# Mutations in a nanobody designed against a DUF4286 family protein

The target was a DUF4286 family protein from Sphingobacterium.

Target sequence: MYLYNISIIVDDENHQQLINWVKTTWLSKVENEVNFLKMLDTPHEGWTYCVQIITDNKQAIHSFQKDHVSLLQEHIALNYLEKAFIFDSIMEYIVGSSESN

Starting nanobody, numbered sequentially along the chain: EVQLVESGGGLVQPGGSLRLSCAASGFRFYYAHMGWFRQAPGQEREFVALIKPIGGSTDYSDSARGRFTISRDNAKNTVYLQMNSLKPEDTGVYFCAAIFRVFSNVPVEKEYWGQGTQVTVSS

Modelled complex:
């Protein structure tokens, strides 16, 4: 079982606008079941939000990157350059670590 | 207005050390990949070192690795290049760059350059 996490970092002036687009436009096109989270107590300036996909199929992560992350990347590049950026992680669950086991 | 102002260059003997500084303004420093590039007379500008935003992971050219250290002070909007064990082939103009990309693994979307600082390594 894999977790794919995307962190979206955005400045104070633009975070509401970007997250609104993420919720209403970007995630509305995502067929996968996703977690959408706000990171608390970050050590850096701005706001950090996370979009996460949990799947047994690593290829589904690569399809999600191609079909959806590319659109998020394009939107930030066109509208939020120097104001937001993203990074991601692909993680594998350690046996007995998900849920209450 | 974006400004990148390099300082700390000079003349040094082989085996010596220099510390370059680049003071940045006019953009969100914390969100930029910061880098150092150099250009010897008659040659193309070449990559020296890069430091990523936030986590601060670094990358170096083969010629710099082990001798040079890039660092950043986000509170002062300043990036540094500590250069040790300098060689004559390190001679050139050193440029600070601020580089914006949406991911670390995708093409550069925007870049800003300083005017450069001269480093001369001669016996």
């Amino acid at each position: 079982m894999y977790l794919y996490n995307i962190s979206i970092i955005v400045d104070d002036e633009n975070h509401q606008q970007l997250i609104n687009w993420v919720k209403t436009t970007w995630l509305s096109k995502v067929e996968n079941e996703v977690n959408f989270l706000k990171m608390l107590d970050t050590p850096h300036e701005g706001w950090t939000y996370c979009v996460q996909i949990i799947t047994d199929n690593k290829q589904a992560i690569h399809s999600f990157q191609k079909d959806h992350v590319s659109l998020l990347q394009e939107h930030i590049a066109l509208n939020y350059l120097e104001k937001a950026f993203i990074f991601d992680s692909i993680m594998e669950y350690i046996v007995g670590s998900s849920e209450s086991n | 207005e974006v400004q990148l102002v390099e300082s700390g260059g000079g003349l040094v003997q082989p085996g010596g050390s220099l510390r370059l500084s680049c003071a940045a303004s006019g953009f969100r420093f914390y969100y930029a990949h910061m880098g150092w590039f150099r250009q010897a007379p008659g040659q193309e500008r070449e990559f020296v070192a890069l430091i990523k935003p936030i986590g601060g992971s670094t990358d170096y050219s083969d010629s710099a690795r082990g001798r040079f250290t890039i660092s950043r002070d986000n509170a002062k909007n300043t990036v540094y290049l500590q250069m040790n064990s300098l060689k004559p082939e390190d001679t050139g103009v050193y440029f600070c760059a601020a580089i914006f990309r949406v991911f670390s693994n995708v093409p550069v979307e925007k870049e800003y350059w300083g005017q450069g600082t001269q480093v001369t390594v001669s016996s």

All structures and binding outcomes described here were computed predictions, and none was measured experimentally.

(1) The first variant combined Y31F in CDR1 with F103L in CDR3. Binder Y31 lay against target I9, V10, D11, K83, A84 and F85 and hydrogen-bonded to the backbone of V10 and D11, while F103 contacted target V69, I86, F87 and D88. Predicted binding was essentially unchanged, and the starting design remained the current lead. F31 kept its packing except at A84 but lost the hydrogen bonds, L103 reached only I86 and F87, and binder V106 left target Q73. The tyrosine hydroxyl and the ring at 103 thus seemed dispensable, although opposing effects could have cancelled.

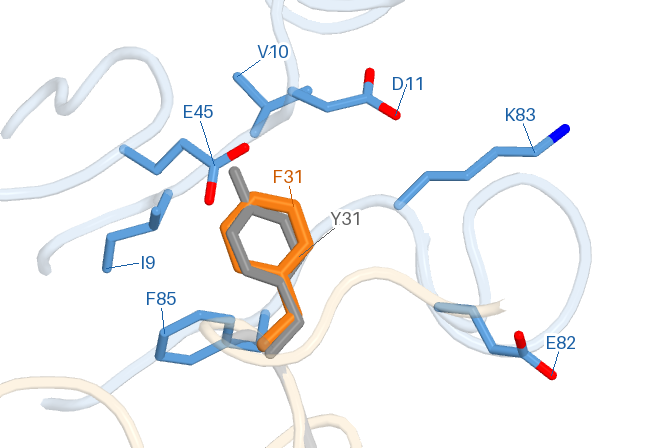
Y31F beside target I9, V10, D11, K83 and F85, with the old side chain in gray, the new one in orange and target residues in blue. Dashes in these pictures mark polar contacts in a single prediction; the description keeps to bonds found in a majority of the models.

(2) E109M replaced a CDR3 glutamate that rested on target A77 and L81. The variant was predicted to bind worse and was set aside. It could not be placed reliably on the target. Methionine might have been expected to suit these nonpolar neighbours, so the contacts did not explain the loss.

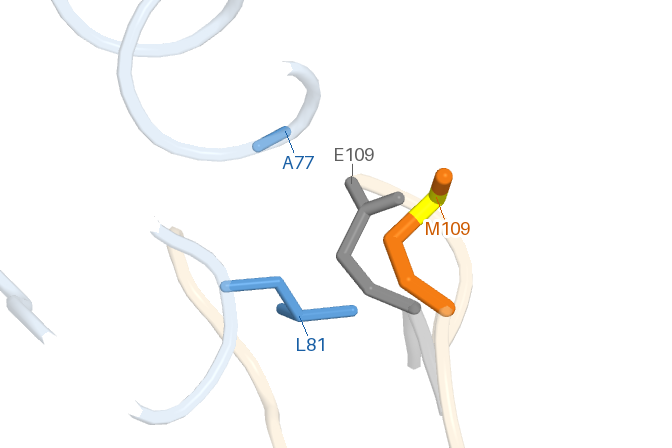
E109M overlaid on the earlier pose, near target A77 and L81.

(3) Y31E put an acid in place of the tyrosine lying across target I9 to D11 and K83 to F85. It ranked worse than the current lead. No dependable pose emerged, but glutamate probably lacked the flat surface needed to cover this patch, and its charge may have been repelled by target D11.

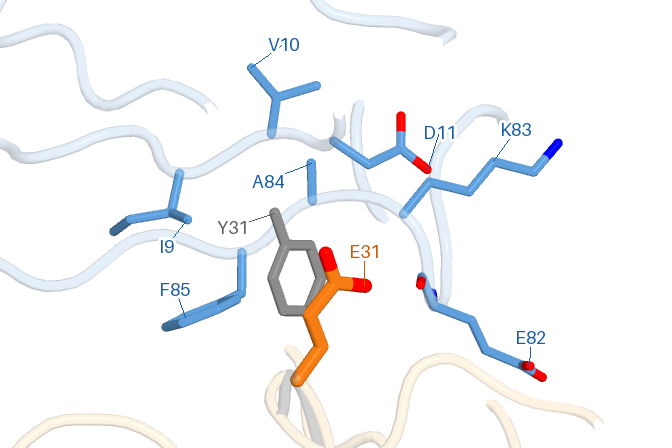
Y31E overlaid on the earlier pose, among target I9, V10, D11, K83 and F85.

(4) Y30S shortened a CDR1 side chain that had leaned on target H44. This mutation was predicted to strengthen binding, and the variant became the current lead. S30 gave up the H44 contact and formed a hydrogen bond with target E45. A small hydroxyl donor apparently suited this polar loop better than a bulky ring.

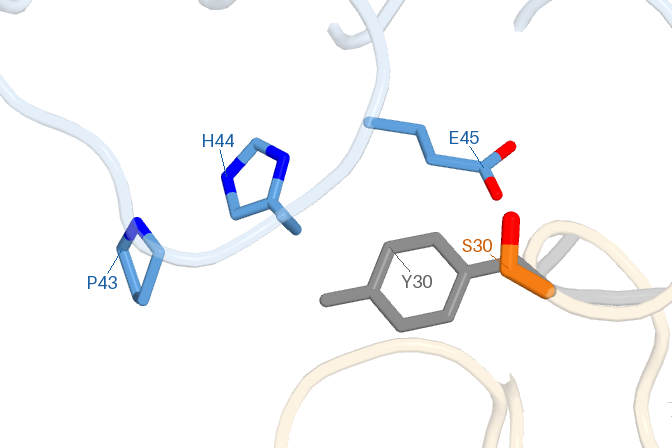
Y30S next to target P43, H44 and E45.

(5) P53V in CDR2 was paired with F100K in CDR3. The proline had touched target F85, and the phenylalanine target E82. The pair ranked far worse and was discarded. The binding geometry was uncertain, so there was no support for a salt bridge from the lysine to E82. Losing either the proline's rigidity or the aromatic ring could have been responsible.

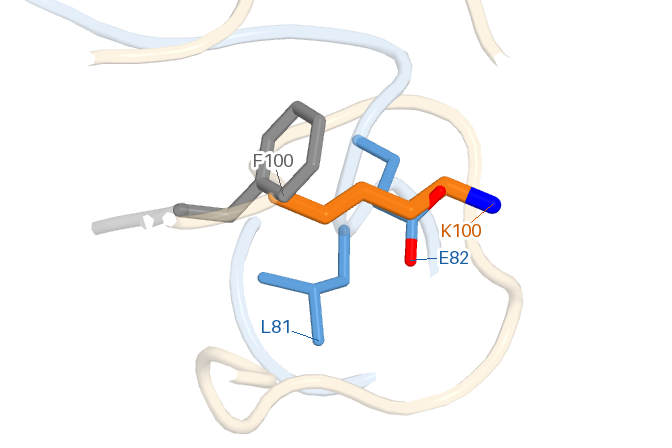
F100K superimposed on the earlier pose, with target L81 and E82.

(6) F29G removed a CDR1 side chain that had no consistent contact with the target. Predicted binding weakened, so F29 was retained. Glycine made no lasting contact either, which left the result unexplained by the interface. The phenylalanine may have supported the loop from within, whereas glycine would have made it more flexible.

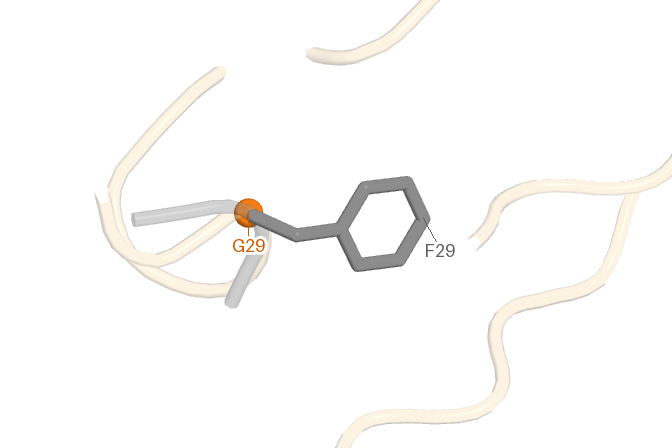
F29G, with no target residue near enough to be drawn.

(7) The next variant carried R28F and F103P. Binder R28, in CDR1, formed salt bridges with target D11, E13 and E45, and F103 lay against target V69, Q73, I86, F87 and D88. The variant was predicted to bind far worse than the current lead. In a shifted pose, F28 contacted target I9, V10, D11, E45, G46 and F85, while P103 only grazed Q73. Binder Y31 lost its hydrogen bonds to target V10 and D11, and new contacts, including a salt bridge from binder K110 to target E82, did not compensate. Loss of the arginine's charge pairing and distortion of CDR3 by proline were both plausible causes.

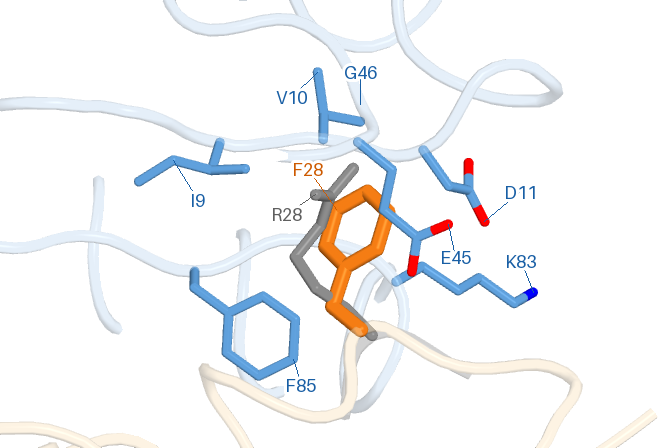
R28F with the old binder laid onto the new pose, near target I9, V10, D11, E45, G46 and F85.

(8) R28Y and Y31Q together altered the arginine that paired with target D11, E13 and E45 and the tyrosine that covered the patch around target I9 and F85. They were predicted to weaken binding greatly, and neither was kept. No reliable complex was obtained. CDR1 had lost both a positive charge and the ring at 31, and either could have mattered.

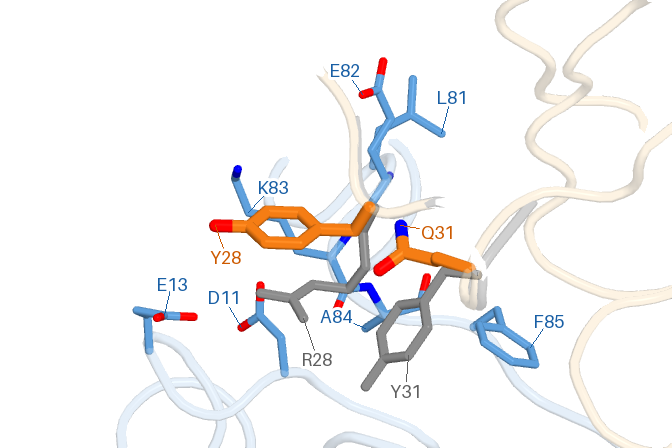
Y31Q and R28Y overlaid on the earlier pose, with target D11, E13 and L81 to F85.

(9) F100Q changed only the CDR3 phenylalanine that rested against target E82. The variant ranked far below the current lead, and its position on the target was unresolved. So limited a contact did not readily account for so large a loss, which suggested that the ring also helped to hold CDR3 in shape.

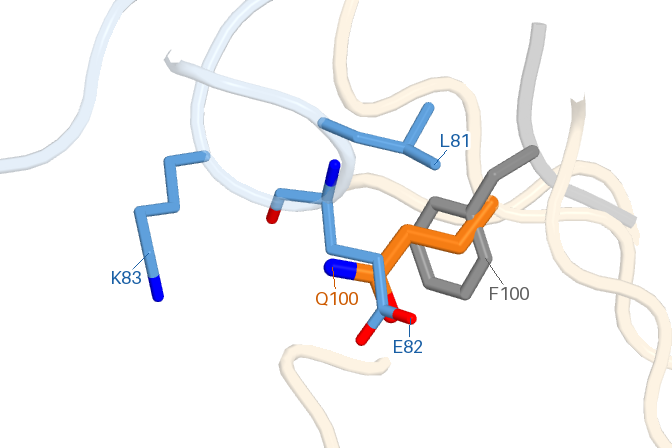
F100Q superimposed on the earlier pose, beside target L81, E82 and K83.

(10) I54L was combined with F100K. Binder I54, in CDR2, touched target H44 and F85, and F100 touched target E82. Binding was predicted to be much worse, and the current lead stood. The variant had no well-defined pose. Given variant 9, removal of the F100 ring may have been sufficient, so the effect of leucine at 54 remained unknown.

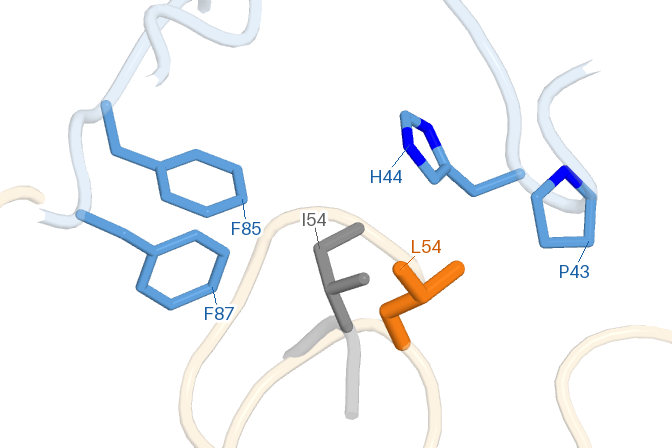
I54L overlaid on the earlier pose, near target P43, H44, F85 and F87.

(11) V102L enlarged a CDR3 valine that sat between Q73, I76 and A77 of a target helix and I86 of a target strand, making a backbone-to-backbone hydrogen bond with I86. The mutation was predicted to weaken binding sharply and was dropped. New contacts could not be assigned with confidence. Leucine was probably too long for the space and may have pushed the paired backbones apart.

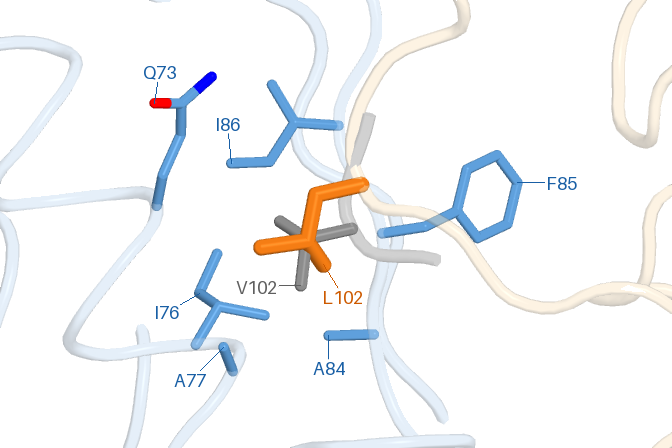
V102L among target Q73, I76, A77 and I86.

(12) R28Y was next paired with V102W, replacing the arginine that faced target D11, E13 and E45 and the valine lodged between the target helix and I86. This variant ranked far worse than the current lead and gave no trustworthy pose. Tryptophan seemed unlikely to fit where leucine had been disfavored, although its effect could not be separated from the loss of the salt bridges.

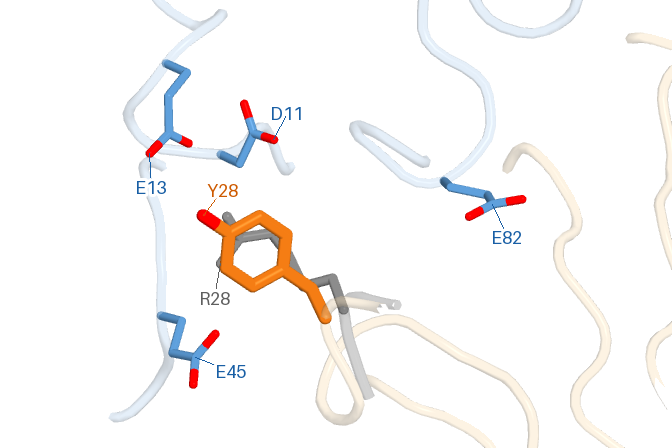
R28Y superimposed on the earlier pose, with target D11, E13, E45 and E82.

(13) Y31D substituted aspartate for the tyrosine, which in the current lead covered target I9 to D11 and K83 to F85 and hydrogen-bonded to the backbone of V10, D11 and E45. Predicted binding was far weaker, and the mutation was rejected. The complex could not be modelled with confidence. As with glutamate, the likely cause was lost ring packing, perhaps compounded by a negative charge near target acids.

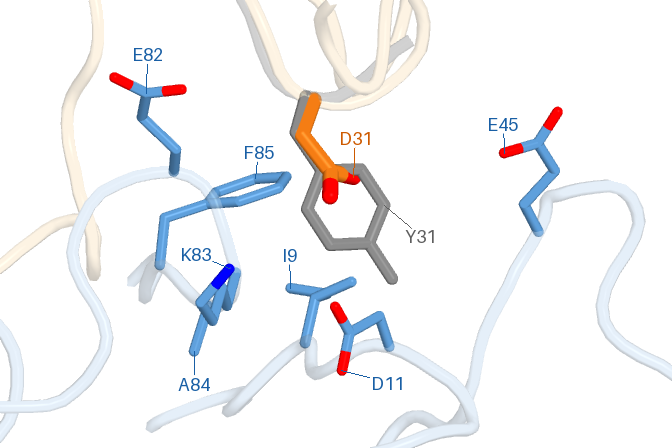
Y31D overlaid on the earlier pose, near target I9, D11, E45, K83 and F85.

(14) Y31A cut the same tyrosine, which spanned the target strands at I9 and F85, back to a methyl group. The variant was predicted to bind much worse than the current lead, and its placement was uncertain. Because alanine added no charge, the result pointed to loss of the large aromatic side chain as damaging in itself.

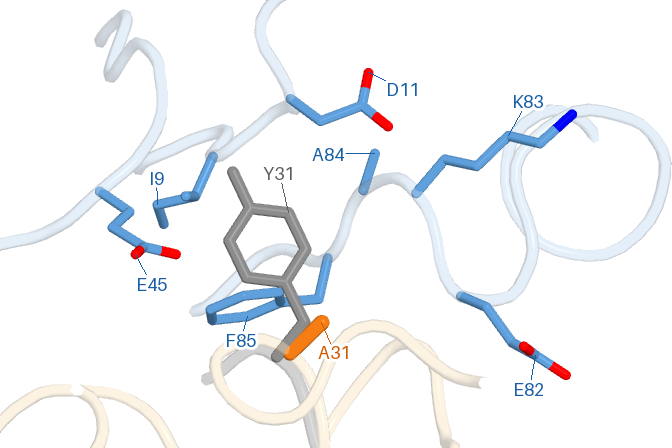
Y31A beside target I9, D11, E45, K83, A84 and F85.

(15) Y31F was combined with V106S. Binder Y31 supplied packing around target I9 and F85 along with its hydrogen bonds to the target backbone, and V106 in CDR3 lay on target Q73. The variant ranked better and became the current lead, adding both mutations to Y30S. F31 preserved all of the tyrosine's packing without the hydrogen bonds, while S106 only brushed Q73. This supported the view that the ring mattered more than the hydroxyl. Neither mutation was tested alone, so the gain belonged to the pair, and no new contact explained it.

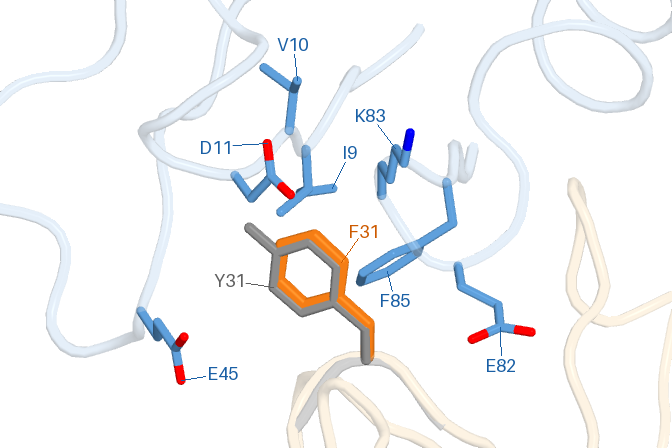
Y31F among target I9, V10, D11, E45, K83 and F85.

(16) F103S replaced the CDR3 ring that contacted target V69, Q73, I86, F87 and D88. It was predicted to strengthen binding and was carried into the current lead. S103 still touched I86 and now hydrogen-bonded to Q73. Flanked by target Q73 and D88, this position seemed to gain more from a polar interaction than from broad nonpolar contact.

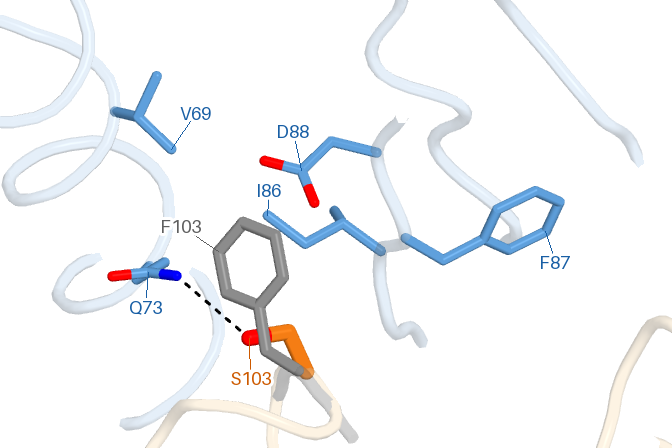
F103S with target V69, Q73, I86, F87 and D88.

(17) S103H exchanged that serine, with its hydrogen bond to target Q73 and its contact with I86, for histidine. The variant ranked about level with the current lead, so serine stayed. H103 kept the I86 contact and hydrogen-bonded to target D88 instead, while binder V102 lost its packing against I86. One polar partner appeared able to substitute for the other.

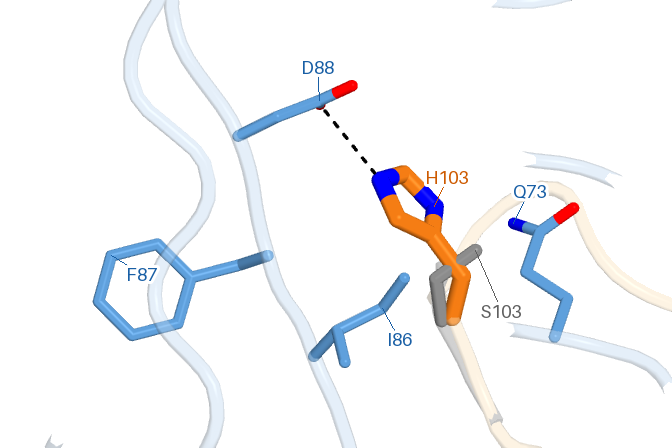
S103H near target Q73, I86, F87 and D88.

The best design overall was variant 16, which carried Y30S, Y31F, F103S and V106S. It was predicted to bind far better than the starting nanobody, and its interface was modelled with confidence.

Final sequence: EVQLVESGGGLVQPGGSLRLSCAASGFRFSFAHMGWFRQAPGQEREFVALIKPIGGSTDYSDSARGRFTISRDNAKNTVYLQMNSLKPEDTGVYFCAAIFRVSSNSPVEKEYWGQGTQVTVSS

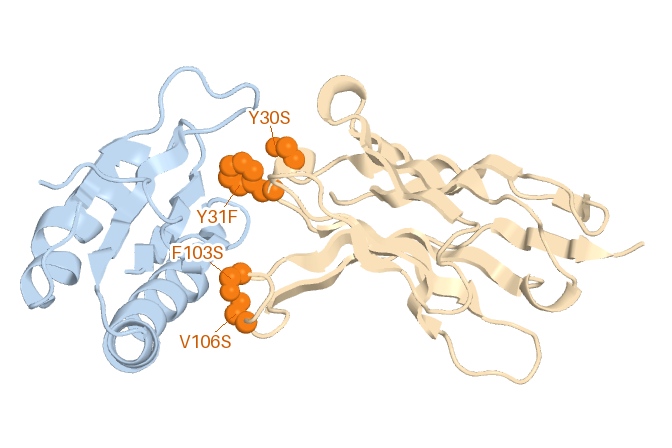
The final complex, with the target in pale blue, the binder in pale orange and the side chains that differ from the start as orange spheres.

Taken together, the predictions favored a binder with an aromatic ring at 31, covering target I9 to D11 and K83 to F85, and a compact valine at 102, fitted between the target helix and I86 and backbone-paired with that strand. They also favored phenylalanine at 100, against target E82. Around these anchors, hydrogen-bonding side chains were preferred: serine at 30 for target E45, and serine or histidine at 103 for target Q73 or D88. Arginine at 28 complemented the acidic target residues D11, E13 and E45, and binder P53 and I54 covered target F85, although these positions were only mutated alongside others. Serine at 106 was accommodated, and binder Y112, which hydrogen-bonded to target E82, was never varied.

The predictions argued against acidic or small residues at 31, larger residues at 102 and polar replacements at 100. They also favored keeping binder F29 and E109, whose value was not evident from their contacts alone.